The antibody Fv covered a mixed surface on its target, a GIY-YIG domain-containing protein: a helix rich in charged residues, the loop leading into it, and neighbouring strands bearing aromatic and aliphatic side chains. All structures and outcomes here reflect how a computational model saw the interface, and none was measured in a laboratory.

Target sequence: MYYVYVLKNIRDDFYIGYTKNVERRLAEHQNQEDKSYKIVYYEVYAFEKDARNRERRFKYYGSAWRALKKRFTA

Starting Fv: VH: EVQLVESGGGLVQPGGSLRLSCAASGYNFLLRSINWVRQAPGKGLEWVGRILPVIGIPQYSGKFKGRFTISADTSKNTAYLQMNSLRAEDTAVYYCARLKVLELPDPPVWGQGTLVTVSS VL: DIQMTQSPSSLSASVGDRVTITCRSSQSVIDDKGNNRLEWYQQKPGKAPKLLIYKASSLESGVPSRFSGSGSGTDFTLTISSLQPEDFATYYCFQDEDDPFTFGQGTKVEIK

The two are predicted to dock like this:
């Protein structure tokens, strides 16, 4: 299982990432960056290539990210 | 204090089913995986699978795929192990555990274990 | 799947002896940050396992300093520098680098 995830902190900063282990990756972000990060979105893929492609779409192709972002900003 | 308490073990016939529960308290249940680990009498430890409650998608050892189902009820802070088509070799003590995550300071926590006996 | 093989399967030792247990994984257990995702557990009869070592060589809080871990990648060692009466137990290595997570078969340390 391969995950593309989105974190949001208390200041409304977003982080988009990829992992095969969400528990480990969330702990890394909270320990090393900002303890207030929470998961607000994730997608799961059977194949790493598909998850990597999706992560790239969110990070580098602004229309995909802007569309998704509307789903969890008030 | 952090606690994990297994329940639901007992005697069951081959081909039968049993659901184990792992009640968690003292920490944020959503953010830490529950692992199921079993140990047959006189044998070593065997990882069965895990679930991270906030994600809700379990992972299994291939040996148990299709027969065992791991789930979590976040409203009850409880994880489950549903065991179907039980065989004599499934006789074991079943533990639930919140295992060590390298990046976090908190220690691992294990339940006391619950015995499942599969016998005619 | 990552296979974990311990050696020896059992050993007999006296109080005060230096004890060495090895664990070999079929694939590297180094994660994307360079950490060895390798743990050592102690288990006594009728009890849940107790974590001794994580990250191959880091001592868990409250564990006596006579326990130490070493190694990297695929080859790991647990050492007990001076065996005590309470150390007679079964020891397991464990990896959580990749699913499925796996234990070694165990090493039983018995009184001579």
């Amino acid at each position: 299982m391969y995950y593309v995830y989105v974190l949001k902190n208390i200041r409304d900063d977003f982080y988009i990432g990829y992992t095969k282990n969400v528990e480990r990756r969330l702990a890394e972000h909270q320990n090393q960056e900002d303890k207030s990060y929470k998961i607000v979105y994730y997608e799961v893929y059977a194949f790493e290539k598909d998850a990597r492609n999706r992560e790239r779409r969110f990070k580098y192709y602004g229309s995909a990210w802007r569309a998704l972002k509307k789903r969890f900003t008030a | 204090e952090v606690q994990l308490v297994e329940s639901g073990g007992g005697l069951v016939q081959p081909g039968g089913s049993l659901r184990l529960s792992c009640a968690a308290s003292g920490y944020n249940f959503l953010l830490r995986s529950i692992n199921w680990v079993r140990q047959a009498p006189g044998k070593g430890l065997e990882w069965v699978g895990r679930i991270l409650p906030v994600i809700g998608i379990p992972q299994y050892s291939g040996k148990f795929k299709g027969r065992f189902t791991i789930s979590a009820d976040t409203s009850k802070n409880t994880a489950y192990l549903q065991m179907n088509s039980l065989r004599a070799e499934d006789t074991a003590v079943y533990y639930c555990a919140r295992l060590k995550v390298l990046e976090l300071p908190d220690p691992p926590v294990w339940g006391q274990g619950t015995l499942v006996t599969v016998s005619s | 799947d990552i296979q974990m093989t311990q050696s020896p399967s059992s050993l007999s030792a006296s109080v005060g002896d230096r004890v060495t247990i090895t664990c070999r994984s079929s694939q590297s257990v180094i994660d994307d940050k360079g950490n060895n995702r390798l743990e050592w557990y102690q288990q006594k009869p009728g009890k849940a396992p107790k974590l001794l070592i994580y990250k191959a060589s880091s001592l868990e809080s409250g564990v006596p300093s006579r326990f130490s871990g070493s190694g990297s990648g695929t080859d790991f060692t647990l050492t007990i520098s001076s065996l005590q009466p309470e150390d007679f137990a079964t020891y397991y290595c464990f990896q959580d680098e990749d699913d499925p997570f796996t234990f070694g078969q165990g090493t039983k340390v018995e009184i001579k």

Residues are numbered sequentially along each chain, without an antibody numbering scheme. At the start, heavy Arg32 and Ser33 engaged target Glu23, while heavy Leu52 and Ile55 lay against target Val22. The light chain formed salt bridges with target Lys20, Arg25 and Glu28. Each design added one substitution to the best sequence so far, called the reference, and was compared with it.

The first design, light p.Glu97Tyr, was predicted to bind more weakly than the starting Fv. The CDR-L3 glutamate had formed a salt bridge with target Lys20, whereas tyrosine only grazed target Arg24. The bridge from light Asp32 to target Arg25 also disappeared, and a new hydrogen bond between heavy Gln59 and target Tyr3 apparently did not compensate.

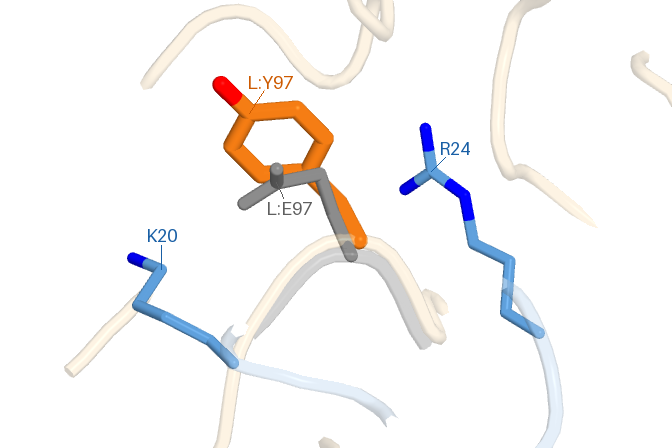
Light p.Glu97Tyr near target Lys20 and Arg24, with the old side chain gray, the new one orange and target residues blue. Throughout, dashed lines are the polar contacts of just the one model drawn; the description keeps to bonds found in a majority of the models.

Heavy p.Leu52Phe left predicted binding about the same and was not kept. At this CDR-H2 position, phenylalanine rested on target Val22 and Glu23 as leucine had, although heavy Ile55 lost its contact with target Tyr3. The site seemed to accept a larger hydrophobic group without rewarding it.

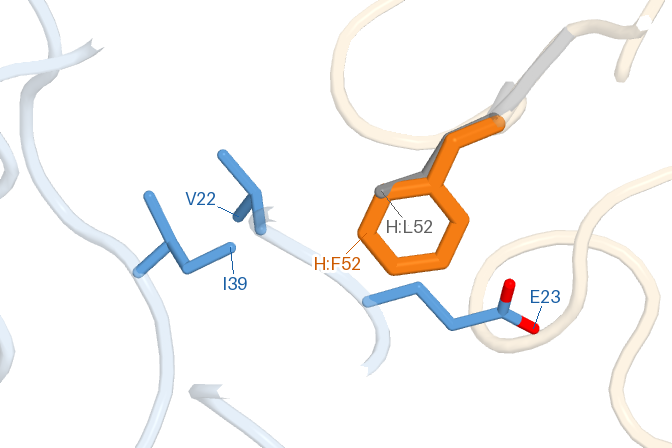
Heavy p.Leu52Phe beside target Val22, Glu23 and Ile39.

With heavy p.Arg32Ser, the Fv was predicted to bind more weakly. The CDR-H1 arginine had paired with target Glu23, which the short, neutral serine scarcely reached. Losing that salt bridge probably outweighed the one gained between light Asp31 and target Arg24.

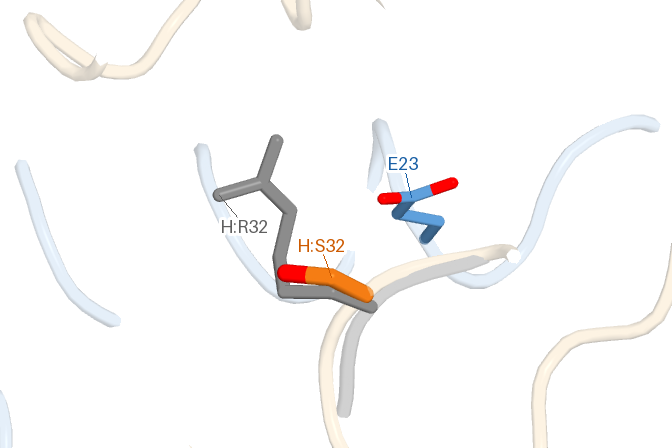
Heavy p.Arg32Ser facing target Glu23.

Light p.Phe101Asn also gave weaker predicted binding. The CDR-L3 phenylalanine had only brushed target Asn21, and asparagine made no lasting contact, while light Glu97 gained a salt bridge to target Arg24. These contacts did not explain the decline. The ring may have supported the surrounding loops.

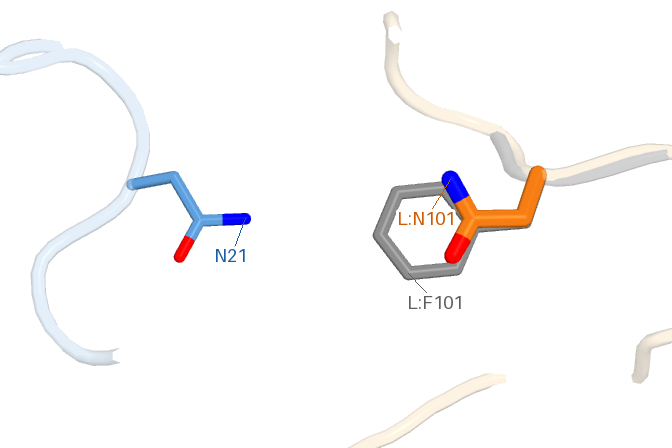
Light p.Phe101Asn near target Asn21.

The design carrying heavy p.Arg50Ile was predicted to bind far more weakly. The CDR-H2 arginine had made only marginal contact with target Lys20 and Asn21, yet the variant could not be placed reliably on the target. So slight a contact could hardly account for the loss, which suggested a structural or electrostatic role for the arginine.

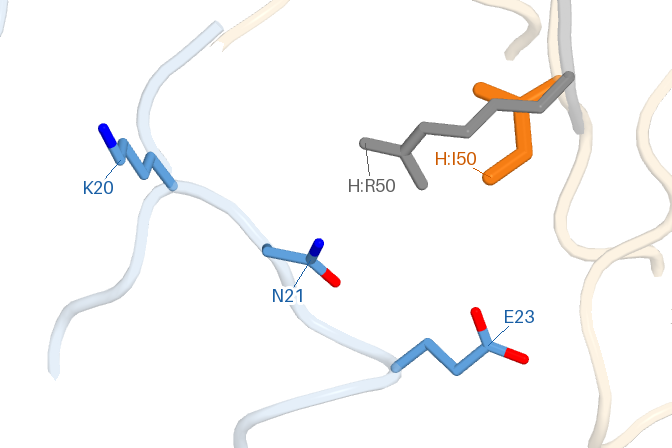
Heavy p.Arg50Ile laid onto the earlier design's pose, with target Lys20, Asn21 and Glu23.

Predicted binding fell sharply with light p.Phe101Met. Methionine did not maintain the ring's glancing contact with target Asn21, and light Glu97 and Asp98 both lost their salt bridges to target Lys20. Light Asp31 and Glu97 paired with target Arg24 instead. This rearrangement was consistent with the phenylalanine helping to position CDR-L3.

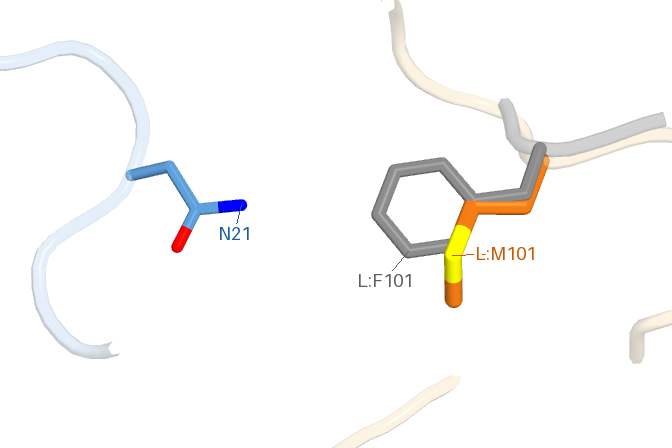
Light p.Phe101Met shown with target Asn21.

Heavy p.Val54Tyr was predicted to bind about as tightly as the reference, which remained the starting Fv. The CDR-H2 valine had skimmed target Ile39 and Tyr42. Tyrosine packed against Ile39 and hydrogen-bonded to its backbone, but brought no clear benefit, perhaps because the new bond merely replaced bonds to water.

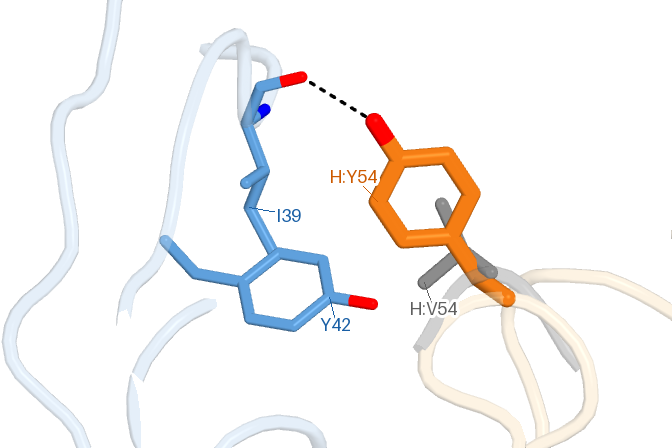
Heavy p.Val54Tyr alongside target Ile39 and Tyr42.

After heavy p.Val101Asp, the Fv was predicted to bind much more weakly. The CDR-H3 valine had sat against target Glu23, and with aspartate no dependable arrangement of the complex emerged. Placing a carboxylate beside that glutamate would be expected to add repulsion while removing nonpolar packing.

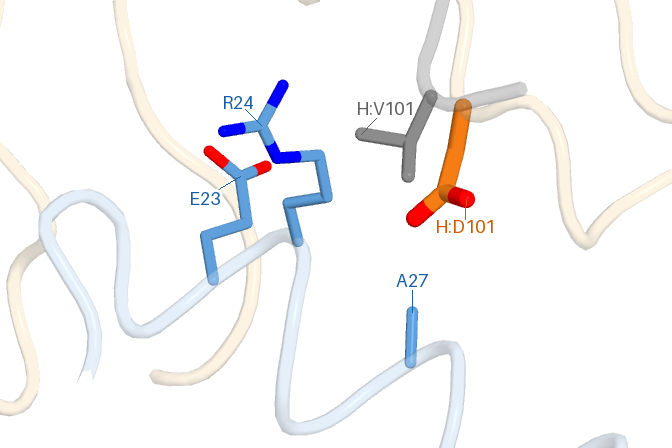
Heavy p.Val101Asp with target Glu23, Arg24 and Ala27.

Heavy p.Glu103Asp was predicted to bind more tightly and became the reference. The CDR-H3 glutamate had pressed on target Ala27 and Glu28, bringing two negative charges together. Aspartate, one methylene shorter, made no persistent target contact and probably eased that repulsion. In addition, heavy Leu104 moved from target Ala27 to Asn31, heavy Arg32 added packing against target Glu23, and light Asp31 bridged to target Arg24. Light Asp32 also no longer lay close to target Glu28.

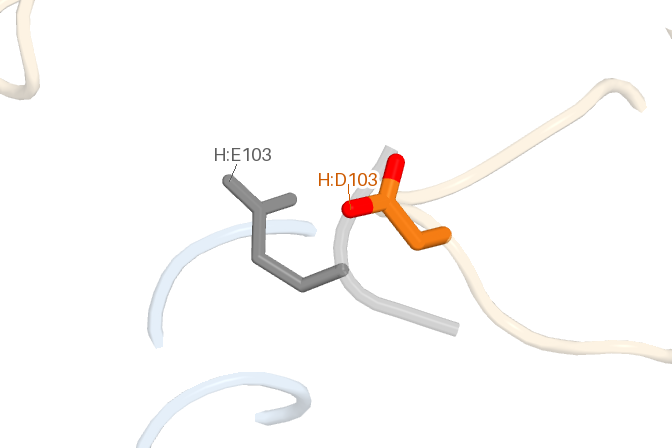
Heavy p.Glu103Asp, with the earlier binder laid onto the variant's pose and no target residue near enough to draw.

Against this new reference, heavy p.Leu31Arg was predicted to bind more weakly. The CDR-H1 leucine had lightly touched target Glu23, Leu26 and Gln30. Arginine packed against Leu26, but heavy Leu104 slipped back from target Asn31 to Ala27. A positive charge may have been poorly suited to a site near target Lys38.

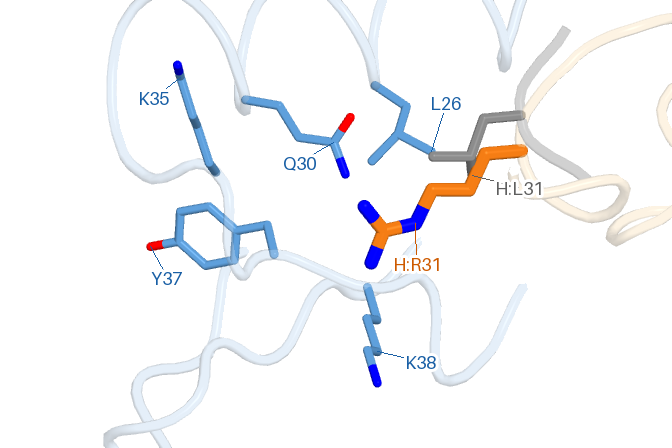
Heavy p.Leu31Arg among target Leu26, Gln30, Lys35, Tyr37 and Lys38.

A large loss of predicted affinity followed heavy p.Leu52Lys. Leucine had covered target Val22 and Glu23, whereas the lysine variant had no well-defined position on the target. Although Glu23 offered an opposite charge, burying an ammonium group at this packing site was probably too costly.

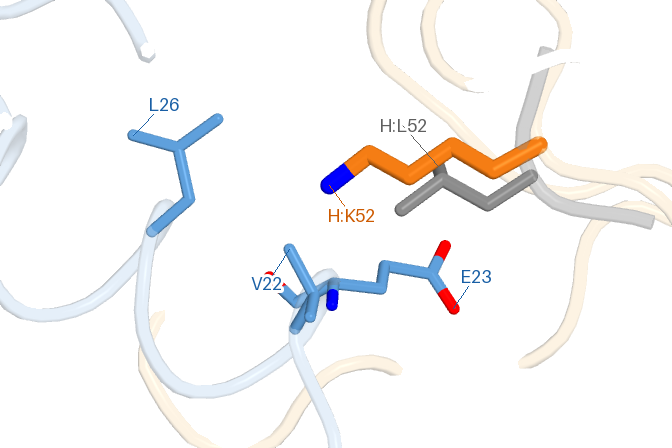
Heavy p.Leu52Lys overlaid on the earlier design's pose, with target Val22, Glu23 and Leu26.

Light p.Phe101Leu was likewise predicted to bind far more weakly. The faint contact with target Asn21 vanished, as did the salt bridge from light Glu97 to target Lys20, and heavy Asp103 came up against target Glu28. Since neither leucine nor methionine could stand in for phenylalanine, the ring's shape seemed to matter beyond its hydrophobicity.

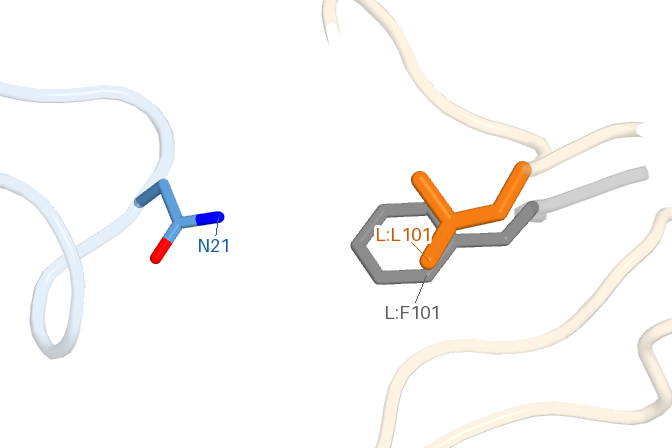
Light p.Phe101Leu in the vicinity of target Asn21.

The heavy p.Leu52Met design was predicted to bind more weakly. Methionine retained leucine's contacts with target Val22 and Glu23, so these alone gave no explanation. Elsewhere, heavy Leu104 left target Asn31, and light Asp31 approached the like-charged target Glu28. The more flexible side chain may have seated the Fv less precisely.

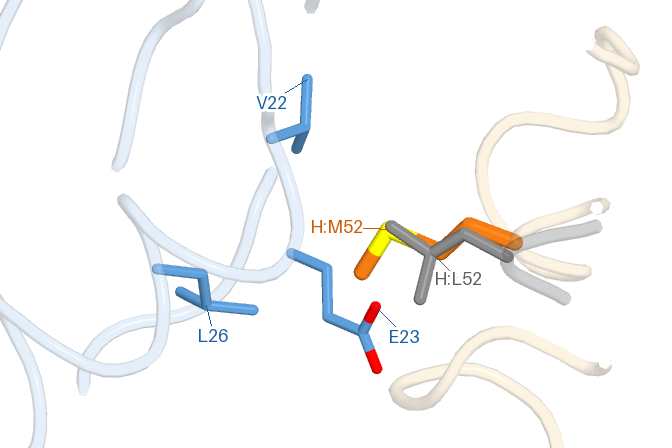
Heavy p.Leu52Met next to target Val22, Glu23 and Leu26.

Light p.Asp96Arg greatly weakened predicted binding. The CDR-L3 aspartate had made a backbone hydrogen bond with target Arg24, and the variant yielded no trustworthy model of the complex. Reversing the charge presumably set two bulky, positive side chains against each other.

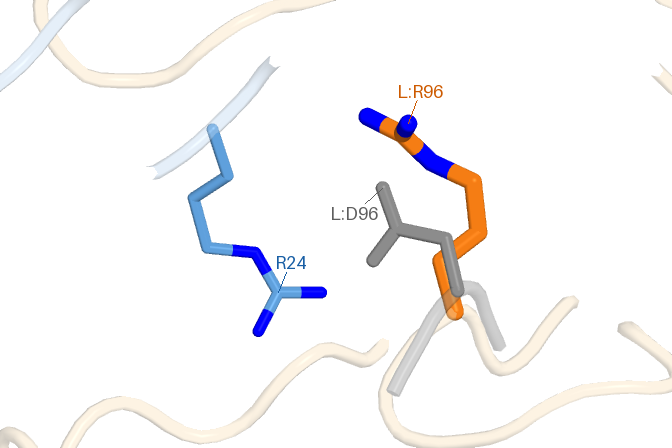
Light p.Asp96Arg opposite target Arg24.

With heavy p.Leu31Glu, the Fv was predicted to bind more tightly, and the substitution joined heavy p.Glu103Asp in the reference. Where leucine had made only loose contacts, glutamate packed against target Leu26, hydrogen-bonded to Gln30 and formed a salt bridge with Lys38. Arginine had also reached Leu26, so the gain most likely came from the negative charge and its polar partners.

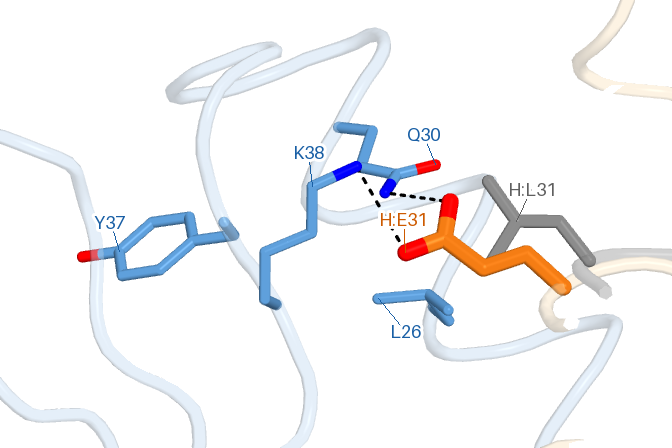
Heavy p.Leu31Glu among target Leu26, Gln30, Tyr37 and Lys38.

Light p.Arg37Trp was also predicted to bind more tightly and was carried forward. The CDR-L1 arginine had lain against target Arg24 despite their shared charge. Tryptophan preserved the packing without the repulsion, and its ring may have offered a cation–π interaction. Target Arg24 exchanged its salt bridge with light Asp31 for one with light Asp96, while heavy Ile57 gained contact with target Met1.

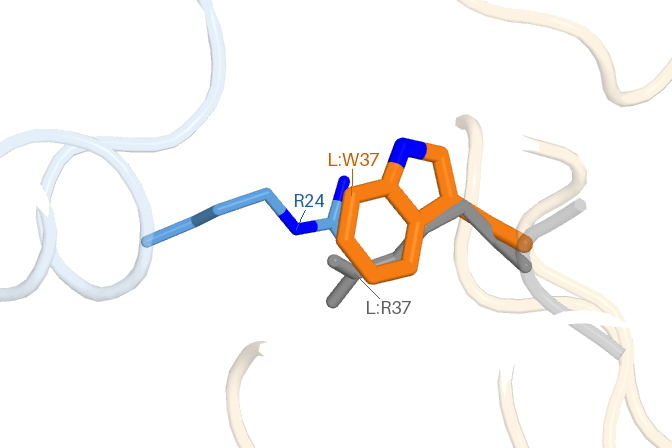
Light p.Arg37Trp beside target Arg24.

Heavy p.Leu52Asn was predicted to bind far more weakly than the updated reference. Leucine had packed against target Val22 and Glu23, but the variant's placement was too uncertain to assign contacts. Asparagine is close to leucine in size, so its polarity was the likelier problem, in line with the lysine result.

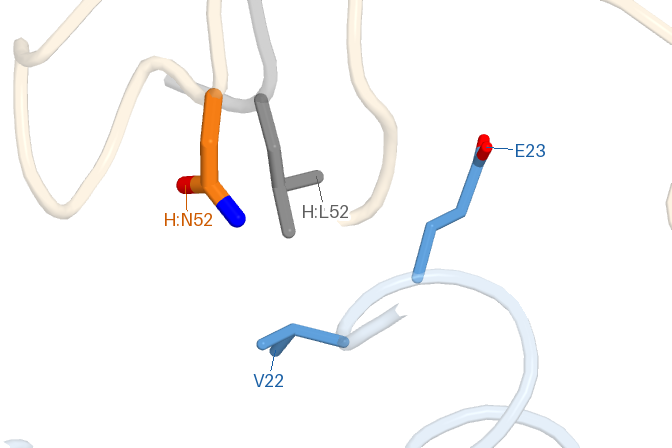
Heavy p.Leu52Asn superimposed on the earlier design's pose, with target Val22 and Glu23.

Predicted binding was essentially unchanged by heavy p.Gln59Ile, and the reference was retained. The CDR-H2 glutamine had just reached target Met1 and Tyr3, and isoleucine only grazed Tyr3. Neither side chain appeared to contribute much at this edge of the interface.

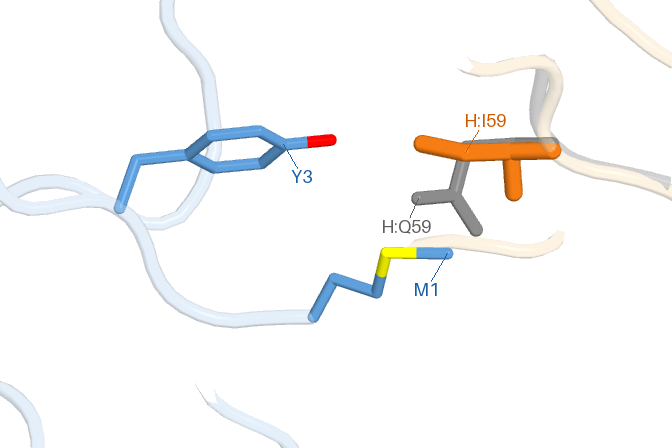
Heavy p.Gln59Ile near target Met1 and Tyr3.

The best design combined heavy p.Leu31Glu/p.Glu103Asp with light p.Arg37Trp. It was predicted to bind far more tightly than the starting Fv, and its interface was modelled with confidence.

Final Fv: VH: EVQLVESGGGLVQPGGSLRLSCAASGYNFLERSINWVRQAPGKGLEWVGRILPVIGIPQYSGKFKGRFTISADTSKNTAYLQMNSLRAEDTAVYYCARLKVLDLPDPPVWGQGTLVTVSS VL: DIQMTQSPSSLSASVGDRVTITCRSSQSVIDDKGNNWLEWYQQKPGKAPKLLIYKASSLESGVPSRFSGSGSGTDFTLTISSLQPEDFATYYCFQDEDDPFTFGQGTKVEIK

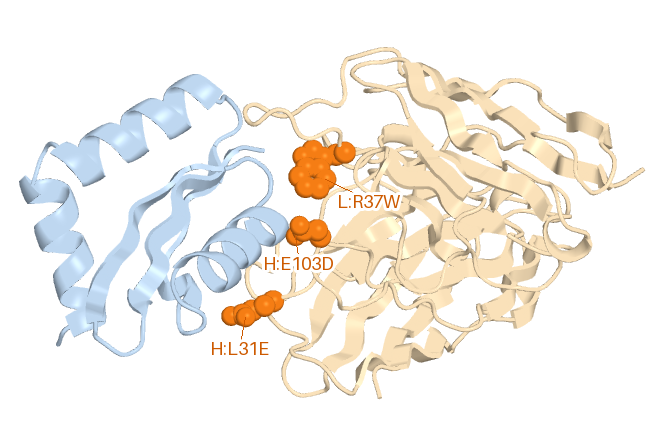
The whole final complex, with the target pale blue, the Fv pale orange and side chains that differ from the start as orange spheres.

Overall, the predictions favored a binder that matched the target's charges locally. Target Glu23 was held by heavy Arg32 and Ser33, with nonpolar heavy Val101 alongside. Target Arg24 was best served by an aromatic ring at light 37 and an acid at light 96. Acids at light 97 and 98 met target Lys20, and glutamate at heavy 31 reached target Gln30 and Lys38. Around target Val22, the models preferred leucine or phenylalanine at heavy 52, while heavy Ile55 and Ile57 covered the strand residues Tyr3, Tyr42 and Val44.

The predictions disfavored like charges near target Glu23, Arg24, Glu28 and Lys38, which probably explained the preference for the shorter acid at heavy 103. They also argued against polar or charged residues at heavy 52, and less strongly against methionine there. Finally, they favored keeping heavy Arg50 and light Phe101: both made little contact with the target, yet every replacement tried weakened predicted binding.